Substitutions in an antibody Fv designed against a 2-hydroxyacid dehydrogenase

The target is a D-isomer specific 2-hydroxyacid dehydrogenase catalytic domain-containing protein, or possibly one domain of it.

Target sequence: MTKILANDGISNSGIAALETAGFEVLTTKVAQEQLTNFINENNIRALLVRSATKVPKEVINACPNLKLIGRGGVGMDNIDVAYAKEKGLYVINTPAASSESVAELVFAHLFSGVR

Starting Fv, numbered sequentially along each chain: VH: QVQLQESGAELVRPGASVKLSCKASGYTSTNFVINWVKQRPGQGLEWIGNINFEDGRTNYNQKFKDKATLTVDKSSNTAYIQLSSPTSEDSAVYYCTRRIDENTYWGQGTTLTVSA VL: DIQLTQSPALMSASPGEKVTMTCSASSSIGGVYWYQQKPRSSPKPWIYLTSNLLSGVPARFSGSGSGTSYSLTISSMEAEDAATYYCQQISGPGLTFGGGTKLELK

In silico complex, binder last:
């Protein structure tokens, strides 16, 4: 079952939508210095953050099985977006979208056409 | 492999509370949800609600909030649906279902008949 | 609040005919699942993300669509394809199903 880490919190409706879409949702607040170890040990496929968690190129390089980074709220300066895209990761931002729309976008990006 | 085994067919009188079961197997984590779906004879599929096995969190279709109660027993790997004050409109097949990534697993269904 | 309307509710086809059925959403959605259900059996997942066939689904099946309009197509009807087909919205806190299209062998 595909695992998602929501490291900076997520609404109850967001958890419900992701779970109904068939994901396992982890809401543990993982410290920045432990983030890559947690992602790799738990085989996290998607990382959802707000502003508090940093996702620089060092994190992206250390997590080869991470496929998606999602940013809730406005702005994405805590994520090296250009590098993530160069490495084939999906990067989504949902400042106006509902929690249900976030679950739909995550599912579509992880399971669209390419095995 | 993932399996959902539902309890056998039930015949009850109106008003007699009934509890149907769904035993889940083939998983390594309890952090997943089981959905319950109703299908009346000759009719479509209707979502009742779901429950997370790990913490017992529930989400209900508002239509069923006063009719159905979802519970889990982690020690037996079993989810339950209890129907309060059954009427003939509650006569249906009840499915438990679980989505894992792109796939959806369904129990075989439990037929409930509420006879006058 | 999304409603899925399937059309037609009932149809029939002879072996070898092309079959197309539709699923319309009351507002734009990101995709659908399709399920096949035969009498006395639980629904089987058939197509995910609008167009991707689940394992074991015959290649004569296809799905397409976007926004508010989606379809399932069988390129050449076979007797085993007689069943009821349901669409389901991909997203949402619960499961939203269409009313079904019953496909009979003519």
């Amino acid at each position: 079952m595909t695992k998602i880490l929501a490291n900076d919190g997520i609404s109850n409706s967001g958890i419900a939508a992701l779970e109904t879409a068939g994901f396992e949702v982890l809401t543990t607040k993982v410290a920045q210095e432990q983030l890559t170890n947690f992602i790799n040990e738990n085989n996290i496929r998607a990382l959802l953050v707000r502003s508090a968690t940093k996702v620089p190129k060092e994190v992206i390089n250390a997590c080869p099985n991470l496929k998606l980074i999602g940013r809730g709220g406005v702005g994405m300066d805590n994520i090296d977006v250009a590098y993530a895209k160069e490495k084939g990761l999906y990067v989504i931002n949902t400042p106006a979208a509902s929690s249900e729309s976030v679950a739909e976008l995550v599912f579509a990006h992880l399971f669209s056409g390419v095995r | 492999q993932v399996q959902l085994q539902e309890s056998g067919a039930e015949l009850v009188r109106p008003g007699a509370s009934v509890k149907l079961s769904c035993k889940a197997s083939g998983y390594t984590s309890t952090n997943f949800v089981i959905n319950w779906v109703k299908q009346r004879p000759g009719q479509g599929l209707e979502w009742i609600g779901n429950i997370n096995f790990e913490d017992g969190r529930t989400n209900y279709n508002q239509k069923f909030k006063d009719k159905a109660t979802l519970t889990v027993d982690k020690s037996s790997n079993t989810a339950y649906i209890q129907l309060s004050s059954p009427t003939s409109e509650d006569s249906a097949v009840y499915y438990c279902t679980r989505r894992i990534d792109e796939n959806t697993y369904w129990g075989q269904g439990t037929t409930l008949t509420v006879s006058a | 609040d999304i409603q899925l309307t399937q059309s037609p509710a009932l149809m029939s086809a002879s072996p070898g005919e092309k079959v197309t059925m539709t699923c319309s959403a009351s507002s734009s959605i990101g995709g659908v699942y399709w399920y096949q259900q035969k009498p006395r059996s639980s629904p089987k997942p058939w197509i995910y993300l609008t167009s991707n066939l689940l394992s074991g689904v015959p290649a004569r099946f296809s799905g397409s669509g976007s926004g508010t309009s989606y379809s399932l197509t069988i390129s050449s009807m076979e007797a085993e394809d007689a069943a009821t087909y349901y669409c389901q919205q991909i997203s949402g806190p619960g499961l939203t199903f269409g009313g079904g299209t019953k496909l009979e062998l003519k």

All structures and all gains or losses in binding described here are computed predictions, and none has been checked by experiment.

Trial 1 makes heavy N31->S + light P93->A in the starting design. The asparagine lies against target E24 and hydrogen-bonds to the backbone of target V25, while the proline rests on target E100 and bonds through its backbone to target T20. The variant is predicted to bind far more weakly and is dropped. It cannot be placed reliably on the target, so its contacts are unknown and neither substitution can be singled out.

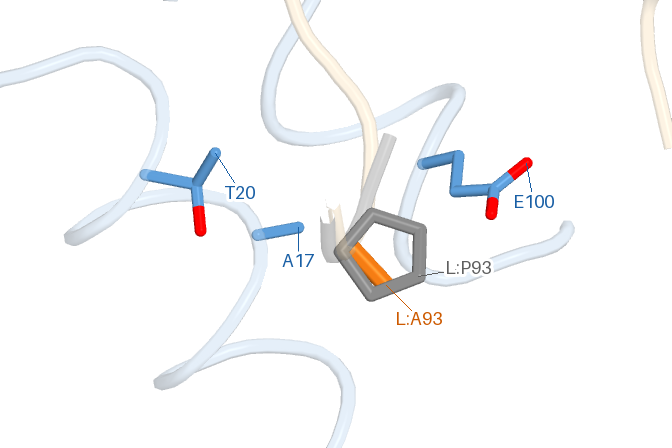
Light P93->A beside target A17, T20 and E100, with the old side chain in gray, the new one in orange and target residues in blue. The close-ups each come from a single predicted structure, whose polar contacts are dashed; the text counts only contacts that most of the models share.

Trial 2 is light G30->L + light P93->I. The glycine makes only a backbone hydrogen bond to target E104, and the proline meets target T20 and E100. This design is predicted to bind far more tightly and becomes the running best. The backbone bonds at both positions survive, the leucine settles against target E104 and L105, and the isoleucine reaches target S13 and A16. Added aliphatic packing on these helices probably outweighs a lost hydrogen bond from heavy R99 to the target T20 backbone, though each substitution's share is unknown.

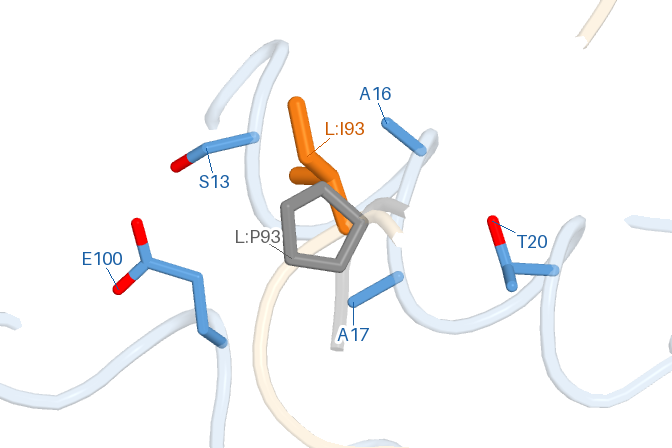
Light P93->I with target S13, A16, T20 and E100.

Trial 3 tries light L30->F + light L49->H. Light L30 contacts target E104 and L105, and light L49 covers target F107, A108 and F111. The result is a poorer predicted binder. The phenylalanine adds target S101 but loses the backbone bond to target E104, and the histidine gives up target F111. A polar ring may suit that hydrophobic patch less well than leucine does.

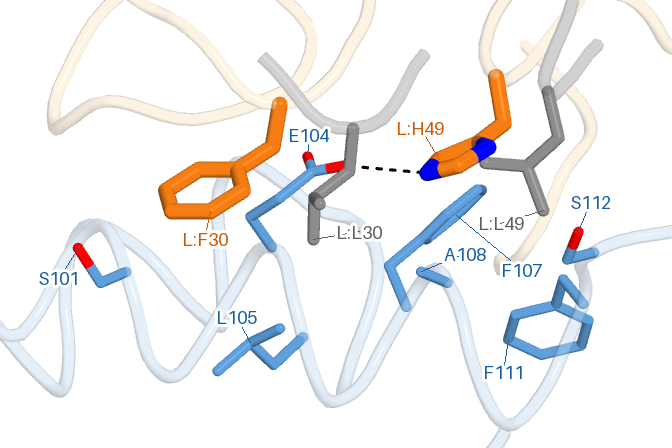
Light L30->F + light L49->H with target E104, L105, F107 and F111.

Trial 4 pairs light G31->L + light I93->P. The glycine grazes target E104, and the isoleucine sits on target S13 and A16. Predicted binding is weaker. The leucine finds little to hold, the proline keeps only the backbone bond to target T20, and light L30 loses its bond to target E104. The variant seems to surrender useful packing for little in return.

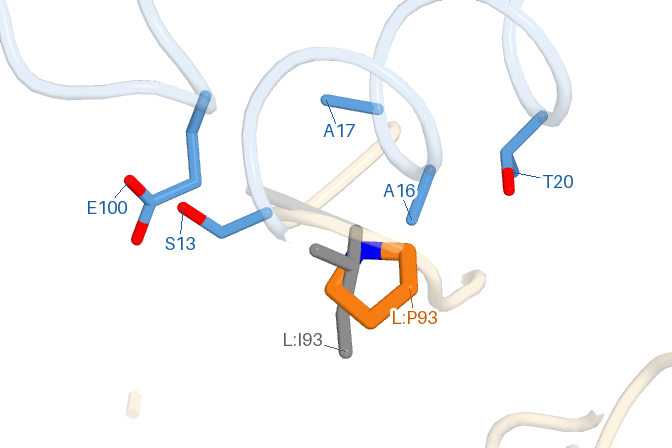
Light I93->P with target S13, A16 and T20.

Trial 5 makes heavy N31->S + light I93->R, replacing residues that touch target E24 and V25, and target S13, A16 and T20, respectively. It is a far poorer predicted binder. Serine still meets target E24 but no longer bonds to the V25 backbone, probably because it is too short. Arginine loses target S13, and its long, charged side chain may fit this spot less snugly than isoleucine.

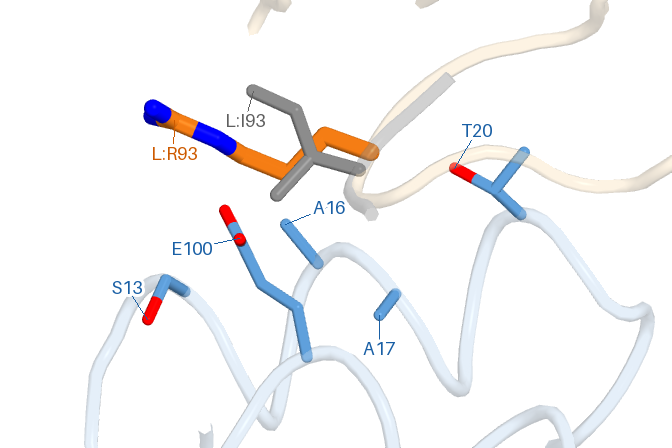
Light I93->R with target S13, A16, T20 and E100.

Trial 6 combines heavy R99->V + light L49->F + light I90->V + light G92->Y. The arginine lies against target A21, G22 and F107, the leucine against target F107, A108 and F111, and the isoleucine against target A21 and F107. The glycine skims target A17 and E100. The variant is predicted to bind far more weakly, and no dependable model of the complex emerges. Lost packing or crowding by the new rings could be responsible, but there are no contacts to judge by.

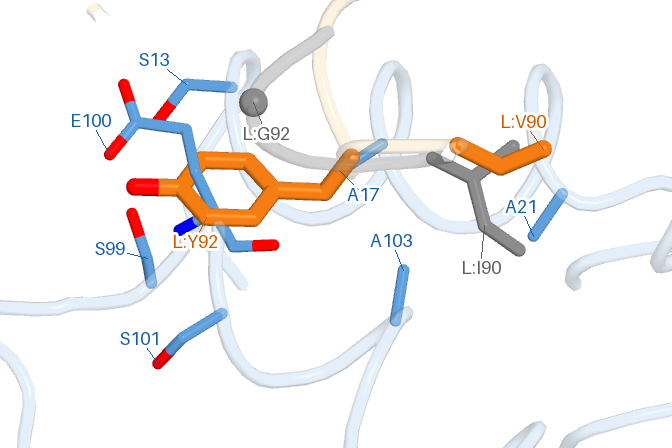
Light I90->V + light G92->Y, overlaid on the earlier design's pose, near target A17, A21 and E100.

Trial 7 is heavy R57->Y + light L30->Y. The arginine forms a salt bridge with target E19, and the leucine contacts target E104 and L105. Predicted binding is much weaker. Heavy Y57 rests on target N12 instead, and light Y30 keeps the packing but lacks the backbone bond to target E104. Other contacts shift, with heavy D101 gaining some and heavy N31, heavy F32 and light I93 losing some. The missing charge pair is a plausible contributor.

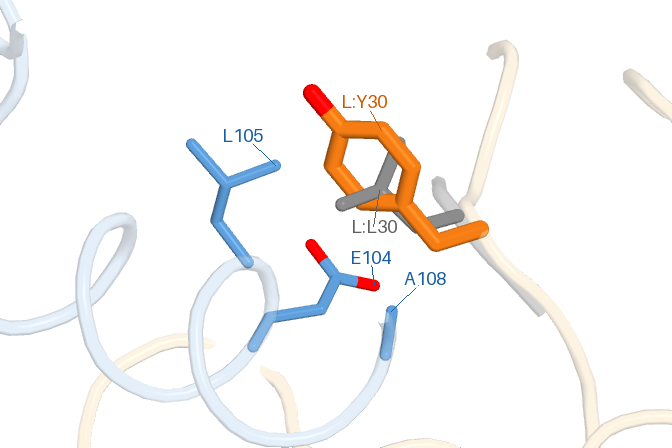
Light L30->Y with target E104, L105 and A108.

Trial 8 introduces heavy F32->W + heavy D101->Y + light I90->D + light G92->N. The phenylalanine touches target M1, and the aspartate hydrogen-bonds to target T2 and leans on target F111. The isoleucine meets target A21 and F107, while the glycine lies near target A17 and E100. This is a far poorer predicted binder, and its placement on the target is uncertain. Removing the aspartate's bonding group and putting a charge beside hydrophobic residues are possible causes, neither tested alone.

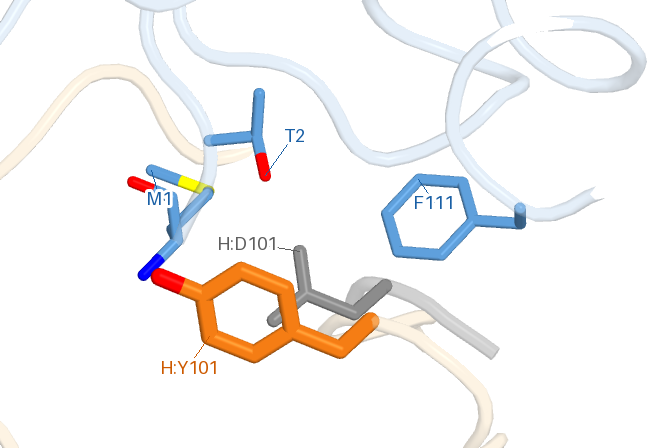
Heavy D101->Y, overlaid on the earlier design's pose, near target M1, T2 and F111.

Trial 9 makes heavy S29->T + light L49->P. The serine hydrogen-bonds to target E24, and the leucine spans target F107, A108 and F111. The variant is predicted to bind more weakly. Threonine touches target E24 without the bond, and proline reaches only target F107. New contacts from heavy D101 to target M1, T2 and G22 apparently fail to make up the difference.

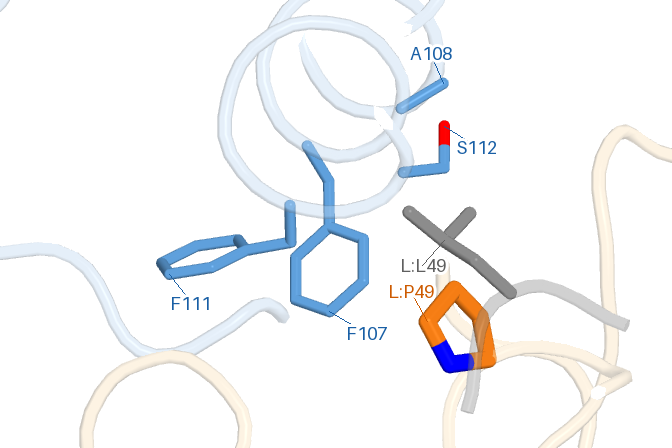
Light L49->P with target F107, A108 and F111.

Trial 10 tries light I29->V + light Y48->F, at residues that only brush target E104 and F111, respectively. Predicted binding is essentially unchanged, and the trial 2 design remains the running best. Both new residues stay at the fringe, the phenylalanine also approaching target R115, so the deleted methyl and hydroxyl groups probably matter little.

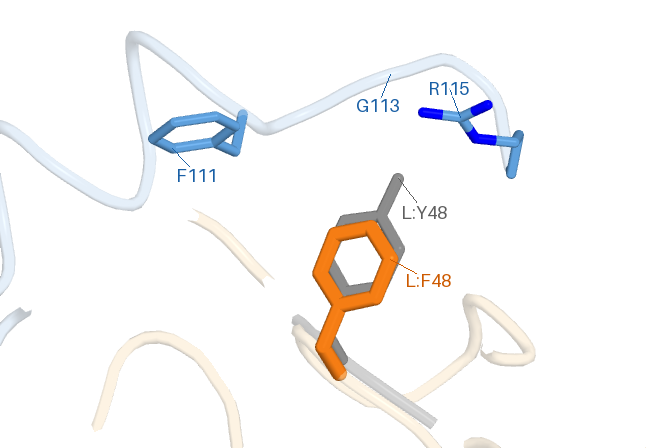
Light Y48->F with target F111, G113 and R115.

Trial 11 is heavy E102->Y + heavy N103->I, both in CDR-H3. The glutamate grazes target F107 and F111, and the asparagine has no lasting contact. The design is a better predicted binder and takes over as the running best. Tyrosine packs against both target phenylalanines, while isoleucine stays clear of the target. Heavy D101 gains a backbone bond to target G22 and light S91 reaches target A103, although light L95 leaves target T20. An aromatic ring in place of a charge beside a hydrophobic patch is the likeliest explanation, but an indirect effect of heavy I103 cannot be excluded.

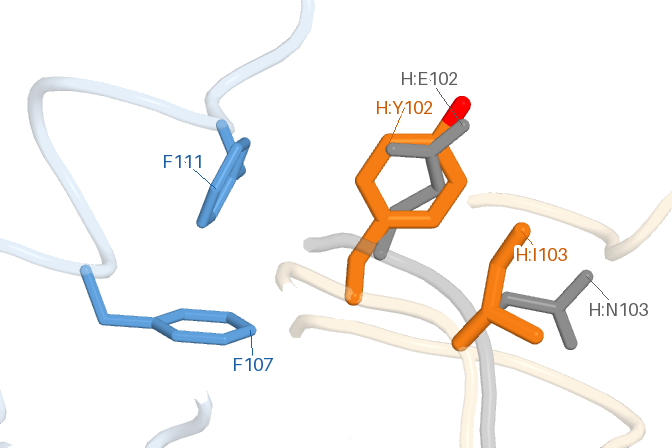
Heavy E102->Y + heavy N103->I with target F107 and F111.

Trial 12 pairs heavy F53->I + light I29->V. The phenylalanine makes no stable contact, and light I29 just reaches target E104. The variant is predicted to bind about as tightly as the running best and is not kept. Some packing shifts elsewhere, but neither new residue engages the target any further, which suggests that both positions tolerate these changes.

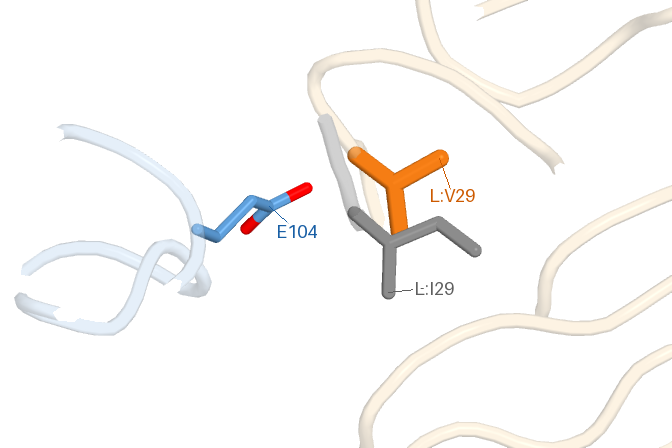
Light I29->V with target E104.

Trial 13 combines heavy E54->G + light I29->V + light L30->R + light I93->P. The first two positions have little or no contact. Light L30 now lies on target E104, L105 and A108, and light I93 on target S13, A16 and E100. Predicted binding falls sharply. Arginine preserves the leucine's packing and makes a backbone bond to target E104, but proline loses target S13 and E100. Among other shifts, heavy S29 loses its bond to target E24, and light I90 moves from target F107 to T20 and A21. The cost may be spread over several sites.

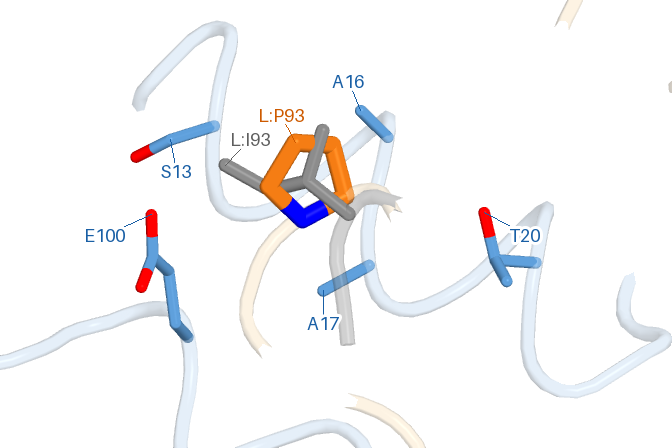
Light I93->P with target S13, A16, T20 and E100.

Trial 14 makes heavy R99->M + heavy I103->L + light L54->Y + light I93->S. The arginine rests on target A21 and G22, light I93 on target S13, A16 and E100, and the other two have no regular partner. The variant is predicted to bind far more weakly. Methionine retains only target A21, serine retains only the backbone bond to target T20, and light L49 loses target A108 and S112. Despite some gains elsewhere, thinner packing is a likely cause.

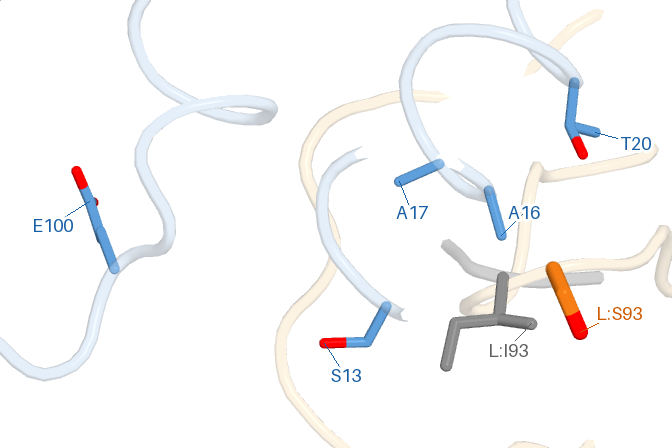
Light I93->S with target S13, A16, T20 and E100.

Trial 15 is heavy S29->L + light Y48->I. The serine hydrogen-bonds to target E24, and the tyrosine, a framework residue, brushes target F111. The outcome is a much poorer predicted binder. Neither new residue holds a contact. Leucine cannot replace the serine's hydroxyl, which may explain part of the loss, but the contacts do not clearly account for its size.

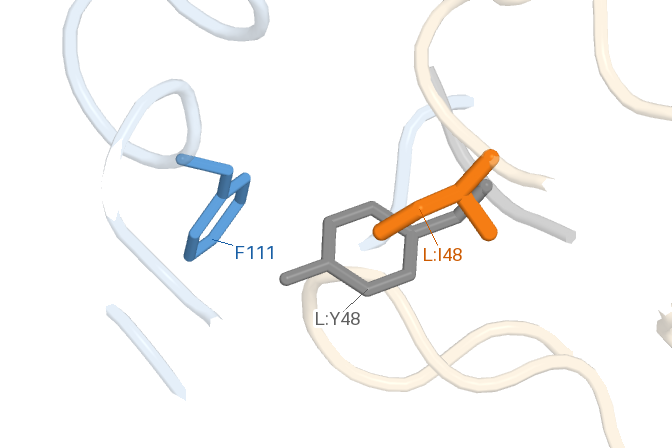
Light Y48->I with target F111.

Trial 16 tries heavy I100->F + light L49->S. The isoleucine touches target M1, and the leucine target F107, A108 and S112. This variant is predicted to bind more weakly. Phenylalanine still meets target M1, whereas serine only skims the patch around target F107. It is probably too small and polar to cover that surface.

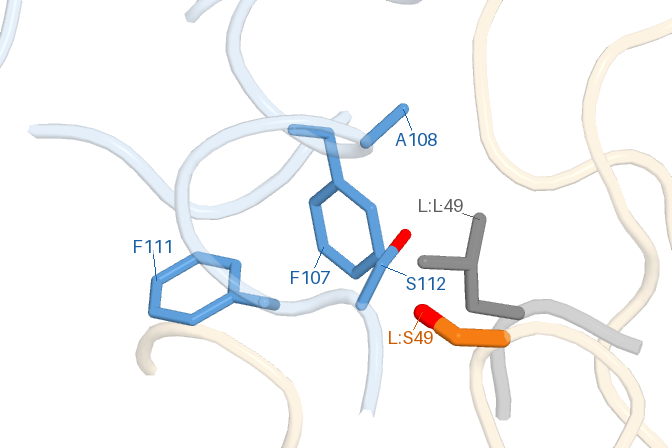
Light L49->S with target F107, A108, F111 and S112.

Trial 17 introduces heavy Y27->V + heavy F53->I + light N52->E + light S91->A. Only the serine has steady contacts, with target A103 and E104. The design is predicted to bind more tightly and becomes the running best. Alanine keeps those contacts, and the other new residues make none. Elsewhere, heavy Y102 gains target V114 and light Y48 gains target F107, while light I93 loses target A16. The Fv may sit better on the hydrophobic patch, but the contacts do not reveal which substitution is responsible.

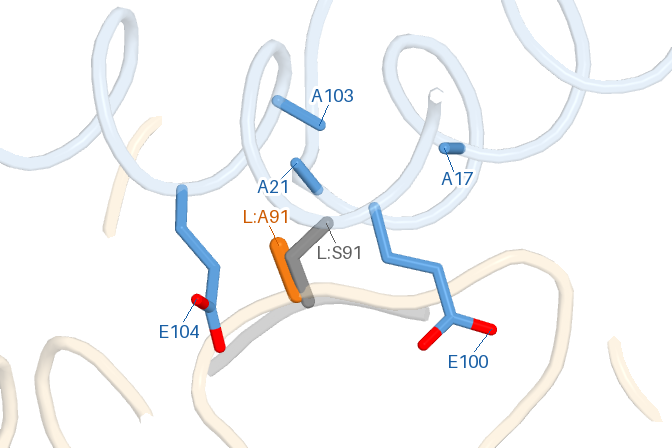
Light S91->A with target E100, A103 and E104.

Trial 18 makes heavy D101->H + light G92->V. The aspartate hydrogen-bonds to the side chain and backbone of target T2, shares a backbone bond with target G22 and touches target F111. The glycine lies close to target A16, A17, T20 and E100. The variant is a far poorer predicted binder. Histidine loses the bonds to the target backbone, while valine presses against target E100. Light I93 gains packing, but heavy I100, light L30 and light Y48 lose contacts. A disrupted hydrogen-bond network and added bulk in a tight space may both contribute.

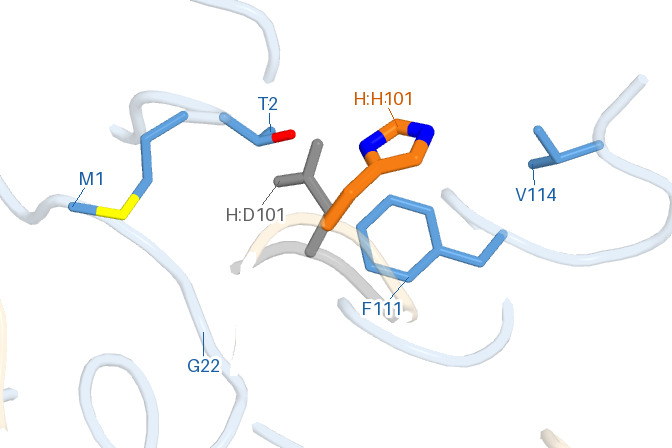
Heavy D101->H with target M1, T2, G22 and F111.

The best design overall comes from trial 17 and is predicted to bind far more tightly than the start, with a confidently modelled interface. It carries heavy Y27->V + heavy F53->I + heavy E102->Y + heavy N103->I + light G30->L + light N52->E + light S91->A + light P93->I.

Final sequence: VH: QVQLQESGAELVRPGASVKLSCKASGVTSTNFVINWVKQRPGQGLEWIGNINIEDGRTNYNQKFKDKATLTVDKSSNTAYIQLSSPTSEDSAVYYCTRRIDYITYWGQGTTLTVSA VL: DIQLTQSPALMSASPGEKVTMTCSASSSILGVYWYQQKPRSSPKPWIYLTSELLSGVPARFSGSGSGTSYSLTISSMEAEDAATYYCQQIAGIGLTFGGGTKLELK

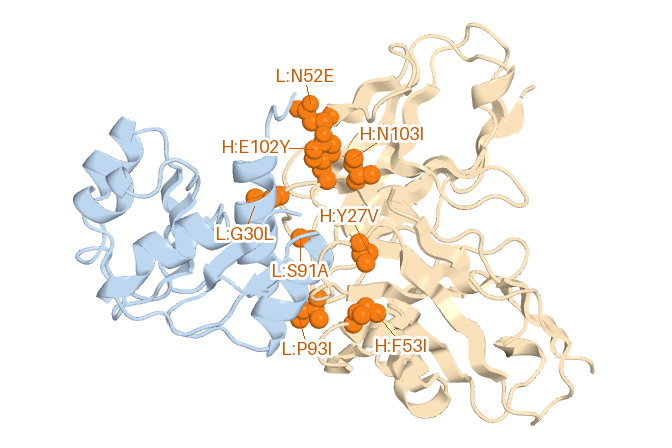
The final complex, with the target in pale blue, the binder in pale orange and side chains that differ from the start as orange spheres.

Against this target, the predictions favor hydrophobic cover for the helix running from target E100 to V114: leucine at light 30 over target E104 and L105, leucine at light 49 and isoleucine at light 90 around target F107, and tyrosine at heavy 102 against target F107, F111 and V114. They also favor a branched aliphatic residue at light 93 beside target S13. The heavy chain supplies most of the polar anchors, with S29 bonding to target E24, N31 to the backbone of target V25, R57 to target E19, and D101 to target T2 and G22. Heavy N50 and N52 bond to target T20 and E19 but are never varied.

Every trial changes several residues, so advice on any single position is an inference. With that caution, the predictions argue against replacing the tested polar anchors, shortening heavy R99, enlarging light G92, putting an aromatic ring at light 30, or trading light L49 or I93 for proline or a polar residue. They favor keeping the polar network while adding nonpolar packing where the binder lies close to the target's helices without yet filling the space.